Minibinder design against a Chitinophaga sigma-70 family RNA polymerase sigma factor

Target sequence: MNNHVRENESAILLSRVALGDEQAFTALFDQWHTFLATHIFRITASRQLAEEVVQDVFLKIWHNRATLTEITHIRAYLLTMSKNHALNALQKKVREYRQWEQWAREHTMVADQPDPSASMYSLIDDAIDKLSPRQKEIWLLHRHQRMTYQEIAAHLGIGRETVKTHLESAVRAISRHVRLQLAITTAAICMLQ

Starting binder sequence: MSKELKKMVEKVYKEIMKDIKEYFGGVLSDEEIKEYEKIFKELFKEALKNEFLAISFIIDFLL

A model of the two together, with the target as the first chain:
Amino acid sequence: MNNHVRENESAILLSRVALGDEQAFTALFDQWHTFLATHIFRITASRQLAEEVVQDVFLKIWHNRATLTEITHIRAYLLTMSKNHALNALQKKVREYRQWEQWAREHTMVADQPDPSASMYSLIDDAIDKLSPRQKEIWLLHRHQRMTYQEIAAHLGIGRETVKTHLESAVRAISRHVRLQLAITTAAICMLQ
Amino acid sequence: MSKELKKMVEKVYKEIMKDIKEYFGGVLSDEEIKEYEKIFKELFKEALKNEFLAISFIIDFLL
């Protein structure tokens, strides 16, 4: 891959973005999105936070677009912004956990209830059961048998990108289901106060 | 909290800490690495305090 070609194309796009060219901004985002999301995922250990941080970085770029012509090393610029936004996102997550812990401690009088962890495993199992047969198979191979994308692809006789697509869809579906059920349970507990 | 849920939180945390040590050398300064390690340690401590946070931690960082 010609890194110099990518940097030259970005310099042209940056000049256009600085003038308010929305199509140039979309092209810049598309050019750098995967690189940044991968890097931020390694920093935050979270796909959800990585997507939020990439979006925040590019919103900041658009907001400050008049200064983009001053950038000489776009890759380093994007990586520095990504680190700062990733740190802020993780610090926000700590505050969210602490606020939730404080609330939960005030309501732990119901913590003497039978094994709520069994109920949570049931929520995850329910979410897995709602996956398509292919998504469920890939999910179980990856999470239960600890297979890499490449190993799953070889095992099922499909492409690695197909495995990645199915696994990402499965992760999103499981997360959505579990978070929805947790929100419903939390709301019900608050209503019983 | 069940022993199985606690073990899962610990496993996720150990994987995060391993990745920090393996990936960030050369990308982050030693001070930045320590700051990230501190933040993840705080998240881990909070996650062990109740089942909702333990599950949230697993969802946030495993999924």

All structures were predicted, and effects on binding were inferred from their computed interface scores rather than measured.

Round 1 tried M8L+Y23F+Y36E, and predicted affinity decreased sharply. No reliable binding mode emerged. Binder Y23 had hydrogen-bonded to target H39, which phenylalanine cannot do, and binder Y36 had covered target I43, L87 and L90. Putting a charge against that hydrophobic patch may have been costly.

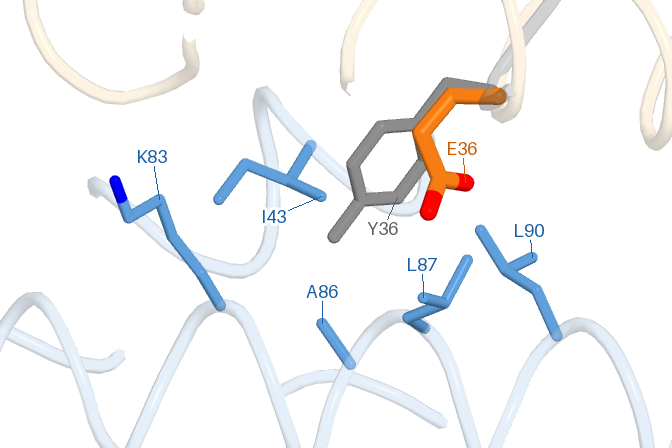
Y36E on the earlier pose near target I43, L87 and L90, with the old side chain gray, the new one orange and target residues blue. The close-ups each come from a single predicted structure, whose polar contacts are dashed; some don't hold up in repeat predictions, and the text doesn't count them.

In round 2, E35Q+I39V+E51P increased predicted affinity and became the working design. The helix 2 swaps kept their contacts around target L87. In helix 3, binder E51 had sat near the like-charged target D115, whereas proline rested on target P116. Relief of that repulsion plausibly outweighed a lost hydrogen bond to target S117.

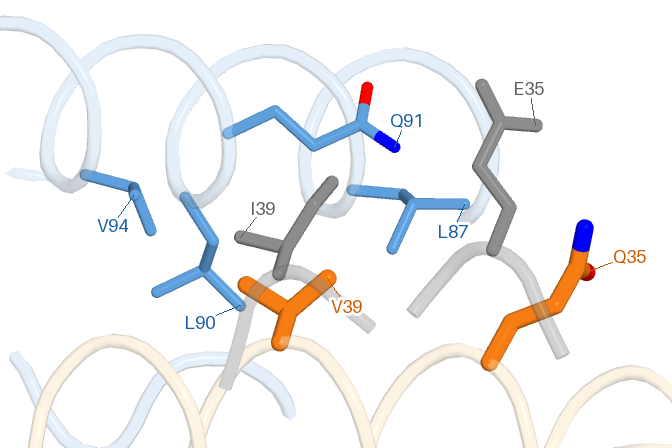
I39V and E35Q with target L87, L90, Q91 and V94.

Round 3, Y36H+L43S+E46D+P51M, was far inferior by the score. The binder could not be placed with confidence. Its L43 had packed against target K93, V94 and Y97, and its E46 had formed a salt bridge with target R98. Shorter, polar replacements probably left this surface poorly covered.

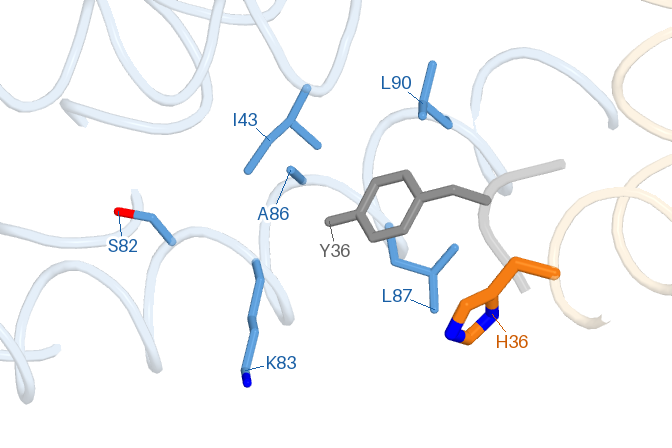
Y36H on the earlier pose near target I43, K83 and L87.

K18R+P51D+F61M, in round 4, was predicted to be strongly deleterious. The binder shifted, and its D51 lost the contact with target P116. Binder F61 had lain against target A45, S46 and L90, but methionine only grazed target T44 and A45, perhaps filling the site less well than a ring.

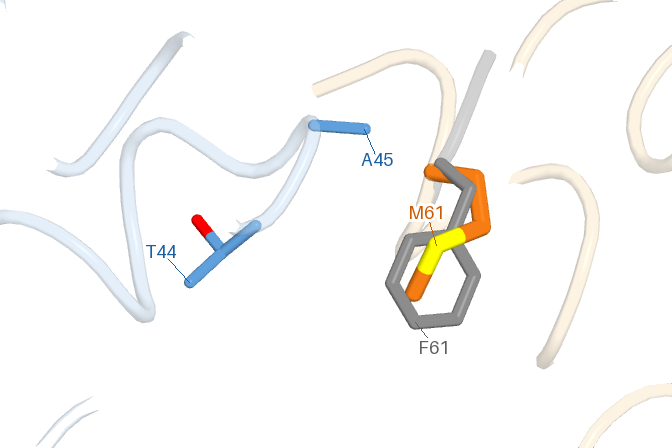
F61M with target T44 and A45, the old binder overlaid on the new pose.

Round 5 introduced F24S+G25P+S56T, which was superior by the score and was carried forward. Binder S24 gave up the phenylalanine's contact with target I43, which binder L28 picked up, while binder T56 stayed against target Y97. Proline may have stiffened the loop after helix 1, but the contacts offered no clear explanation.

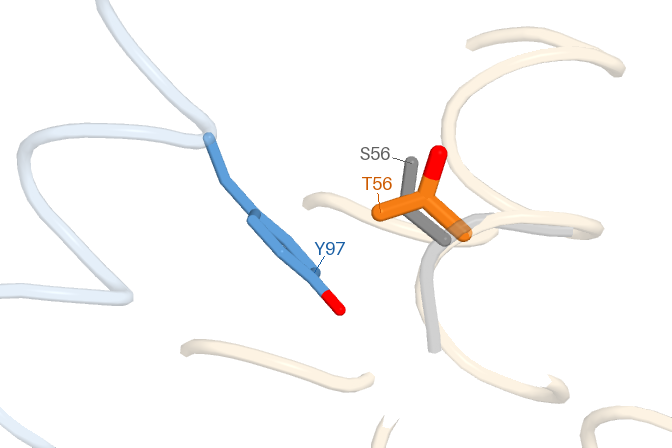
S56T beside target Y97.

With E4A+L28I+Y36F+D60N in round 6, predicted affinity decreased steeply. The binder adopted a different pose, with its I28 and F36 against target I184. Binder Y36 had hydrogen-bonded to the target backbone, and binder D60 had paired with target K93. Removing the hydroxyl and the charge together may have weakened the original arrangement.

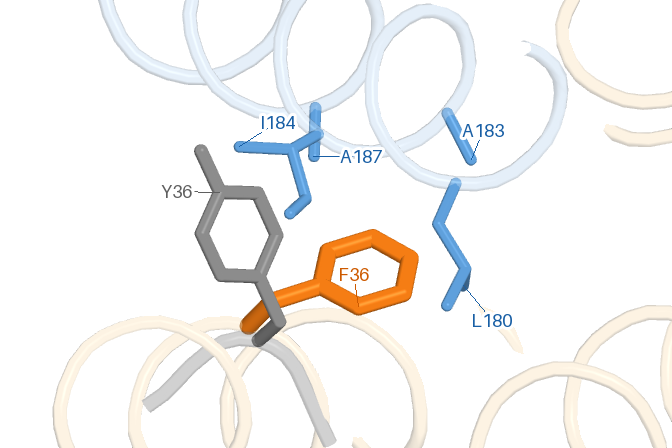
Y36F with target A183, I184 and A187, the old binder overlaid on the new pose.

Round 7 made M17I+I20L+I33L+L62S, which was predicted to be beneficial and became the working design. Binder positions 17 and 33 had no lasting target contact, L20 only brushed target R42 and I43, and S62 lost a backbone hydrogen bond to target R143. Binder F40 gained contact with target I43. Better packing within the binder was possible, though the cause remained unclear.

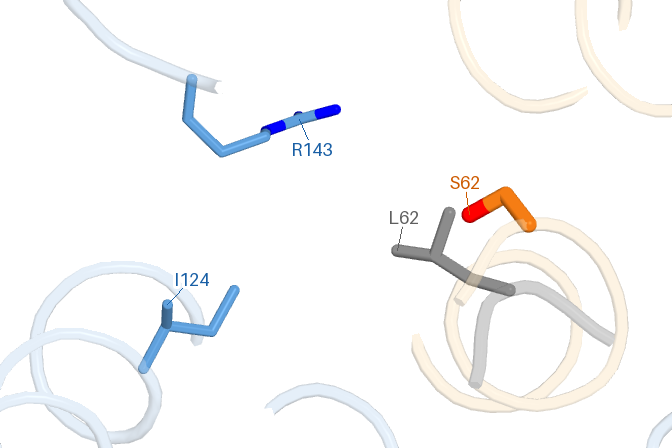
L62S near target I124 and R143.

The round 8 swaps, Y23W+Q35Y+E42F+L53V, were much inferior by the score. Binder W23 lost the hydrogen bond to target H39, and binder E42 and E46 both lost their salt bridges to target R98. Binder V53 still touched target Y97, W100 and E101, but with a smaller side chain. A new hydrogen bond from binder Y35 to target Q91 apparently did not compensate.

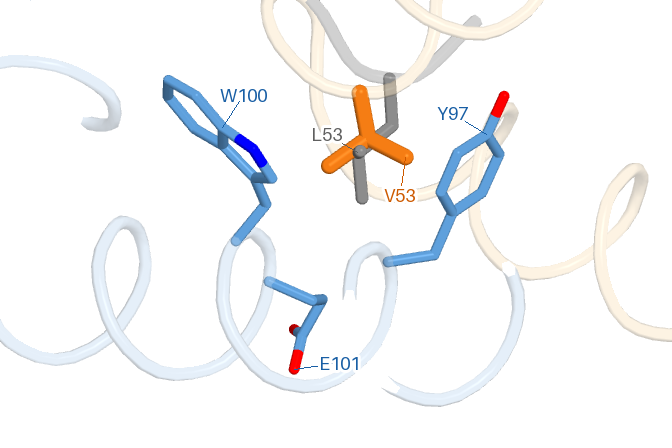
L53V with target Y97, W100 and E101.

Round 9 tested V27I+Q35E+V39I+S62A, leaving predicted affinity about level and the working design in place. Binder residue 27 hydrogen-bonded to target K83 through its backbone, which either side chain allowed. Binder positions 35 and 39 returned to their starting residues and still packed around target L87 and L90, suggesting that either version fitted.

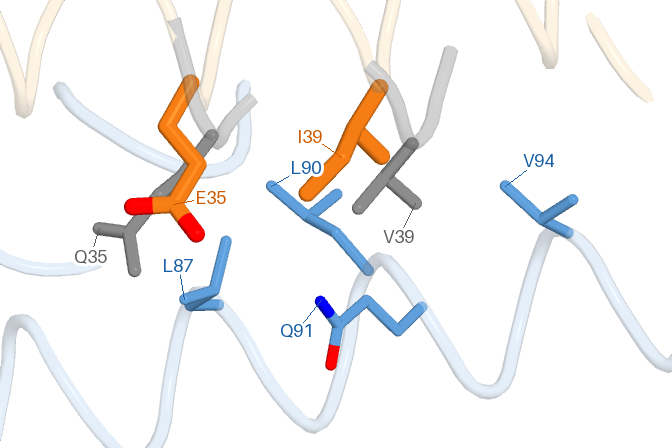
V39I and Q35E with target L87, L90 and Q91.

In round 10, I16V+I58E+D60L caused a large decrease in predicted affinity. The pose shifted, and none of the new residues held a target contact. Binder I16 had touched target A45, and binder I58 had touched target M120, an unlikely partner for glutamate. Leucine could not replace binder D60's hydrogen bond to target Y97 or its salt bridge with target R179.

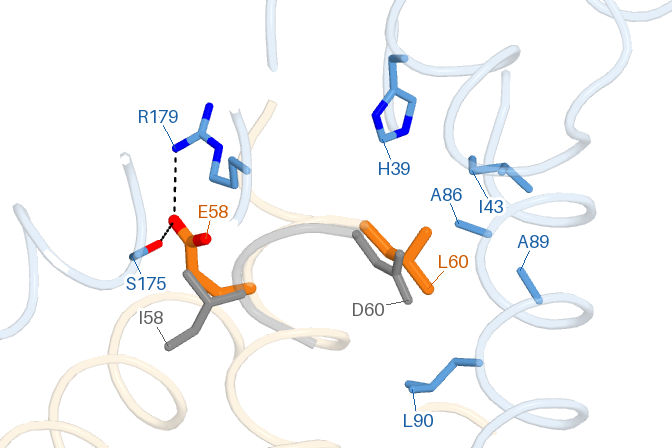
D60L and I58E with target L90, S175 and R179, the old binder overlaid on the new pose.

L43D+F52V+I58W followed in round 11 and was predicted to be highly deleterious. The complex had no dependable pose. Aspartate at binder position 43 would have brought a charge up to target V94 and Y97. Valine offered less surface than binder F52 had presented to target W100 and L182, and tryptophan may have crowded target M120.

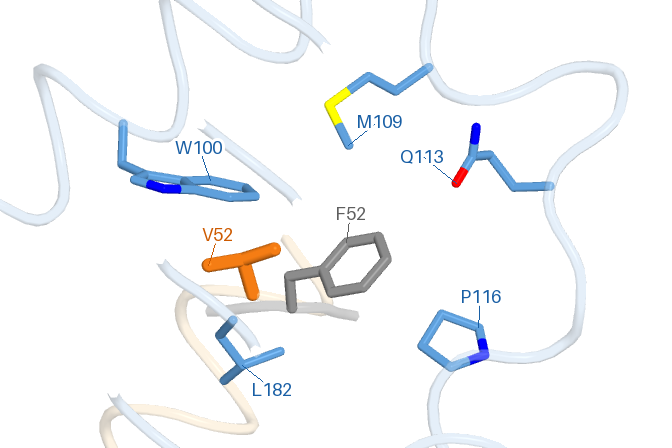
F52V on the earlier pose near target W100 and L182.

Round 12, E32Q+Q35K+E46Y, was predicted to be neutral and was not kept. Binder salt bridges to target K83 and R98 disappeared. However, binder Y46 hydrogen-bonded to target R98, packed against target Y97 and E101, and removed a like-charge pairing with the latter. These changes may have offset one another.

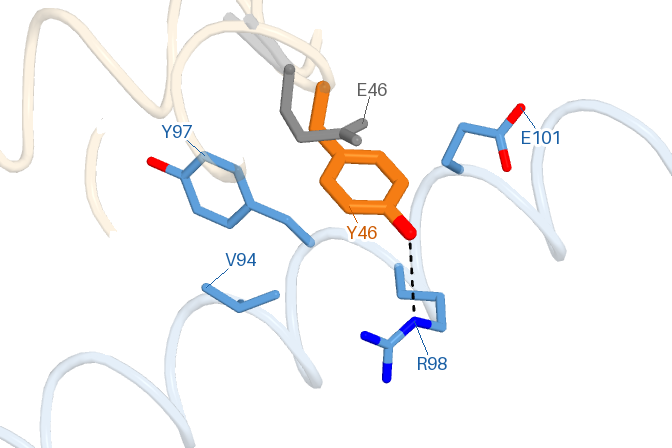
E46Y with target Y97, R98 and E101.

For round 13, F40Y+F52I+F57M was comparable by the score, so the working design stood. Binder Y40 stayed on target L90 and hydrogen-bonded to the backbone of target I43 and T44. Binder residue 52 traded target W100 and L182 for M120, and binder M57 kept the contacts with target Y97. All remained large and mostly nonpolar, which probably sufficed.

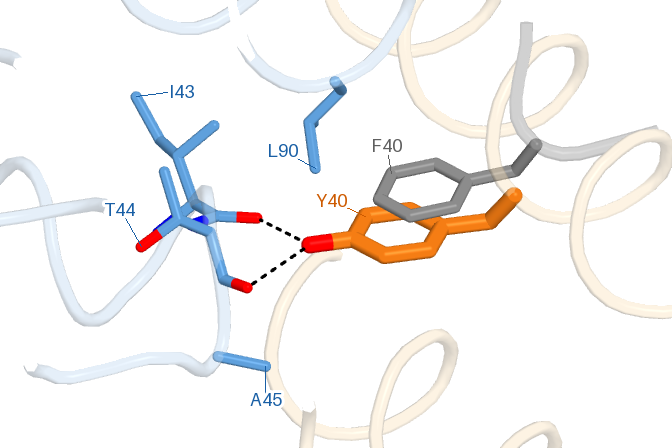
F40Y with target I43, T44 and L90.

Round 14 brought E15D+Y36L+K45E+I58L, with little change in predicted affinity, and was set aside. Binder L36 still covered target I43 and L87 without the tyrosine's hydrogen bond to the target K83 backbone, suggesting that this bond was dispensable. Binder L58 left target M120 while binder F52 reached it. The other swaps lay off the interface.

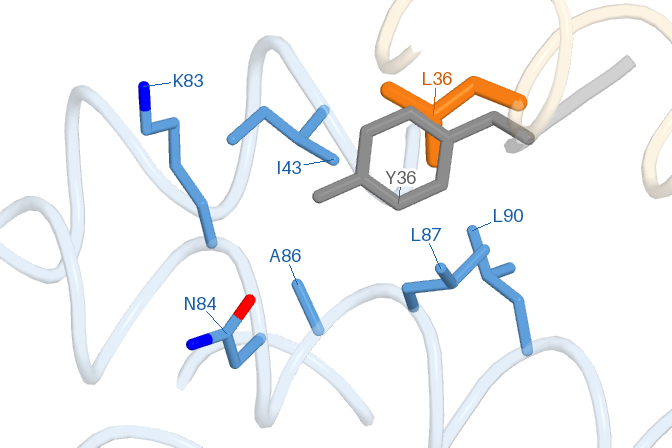
Y36L with target I43, K83 and L87.

In round 15, Y36L+F40H+I58L was predicted to be roughly neutral and was not adopted. Binder L36 again covered target I43 and L87. Binder H40 packed against target T44 and L90 and hydrogen-bonded to the target I43 backbone, so a polar ring seemed acceptable where it found a partner.

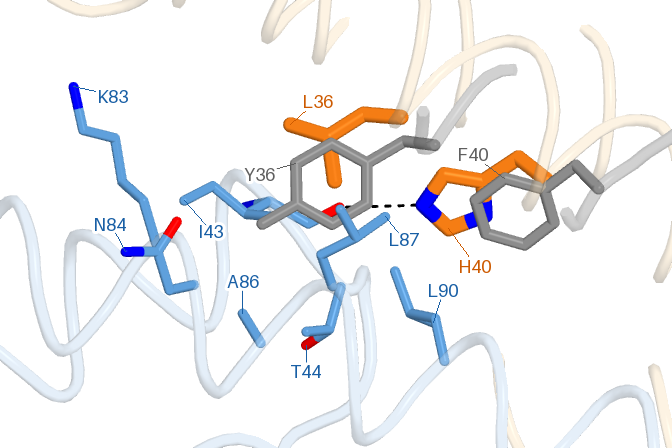
Y36L and F40H with target I43, T44, L87 and L90.

Round 16 combined L20V+V39T+L53F+F61G, and predicted affinity decreased greatly. No convincing complex was predicted. Glycine removed the binder ring that had covered target A45, S46 and L90, and threonine brought a hydroxyl toward target L90. Binder F53 may also have been too bulky beside target Y97 and W100.

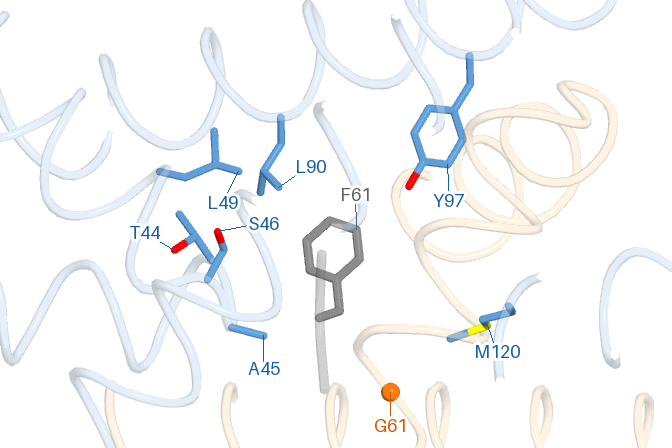
F61G on the earlier pose near target A45, S46 and L90.

The best design overall came from round 7 and carried the swaps of rounds 2, 5 and 7. It was far superior to the start by the score, with a confidently predicted interface.

Final binder sequence: MSKELKKMVEKVYKEIIKDLKEYSPGVLSDEELKQYEKVFKELFKEALKNPFLAITFIIDFSL

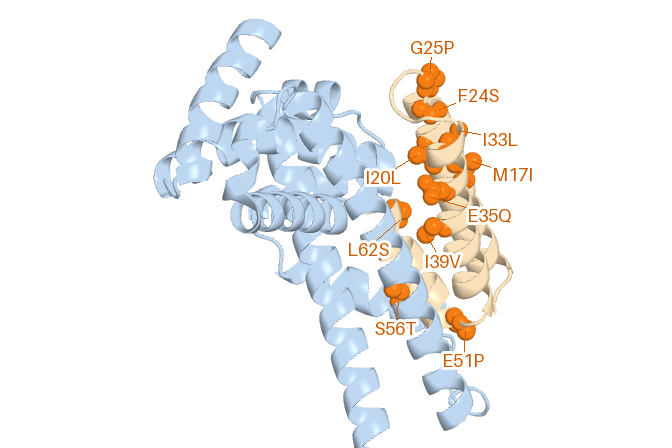
The final complex, with the target pale blue, the binder pale orange and side chains differing from the start as orange spheres.

The predictions favored hydrophobic coverage of target I43, L87, L90, V94 and Y97 by binder helices 2 and 3. That meant tyrosine or leucine at binder position 36, valine or isoleucine at 39, a ring at 40, leucine at 43 and 53, and phenylalanine at 61, with sizeable nonpolar residues at 52, 57 and 58. Polar contacts were best kept from binder Y23 to target H39, from binder D60 to target Y97 and R179, and from binder position 42 or 46 to target R98. Proline was present at binder position 51 in every improved design, while position 35 was permissive.

The predictions disfavored variants with acids at binder positions 36, 43, 51 or 58, or without Y23, L43, L53, D60 or F61. Because every swap came in a group, these preferences remained inferences about individual residues.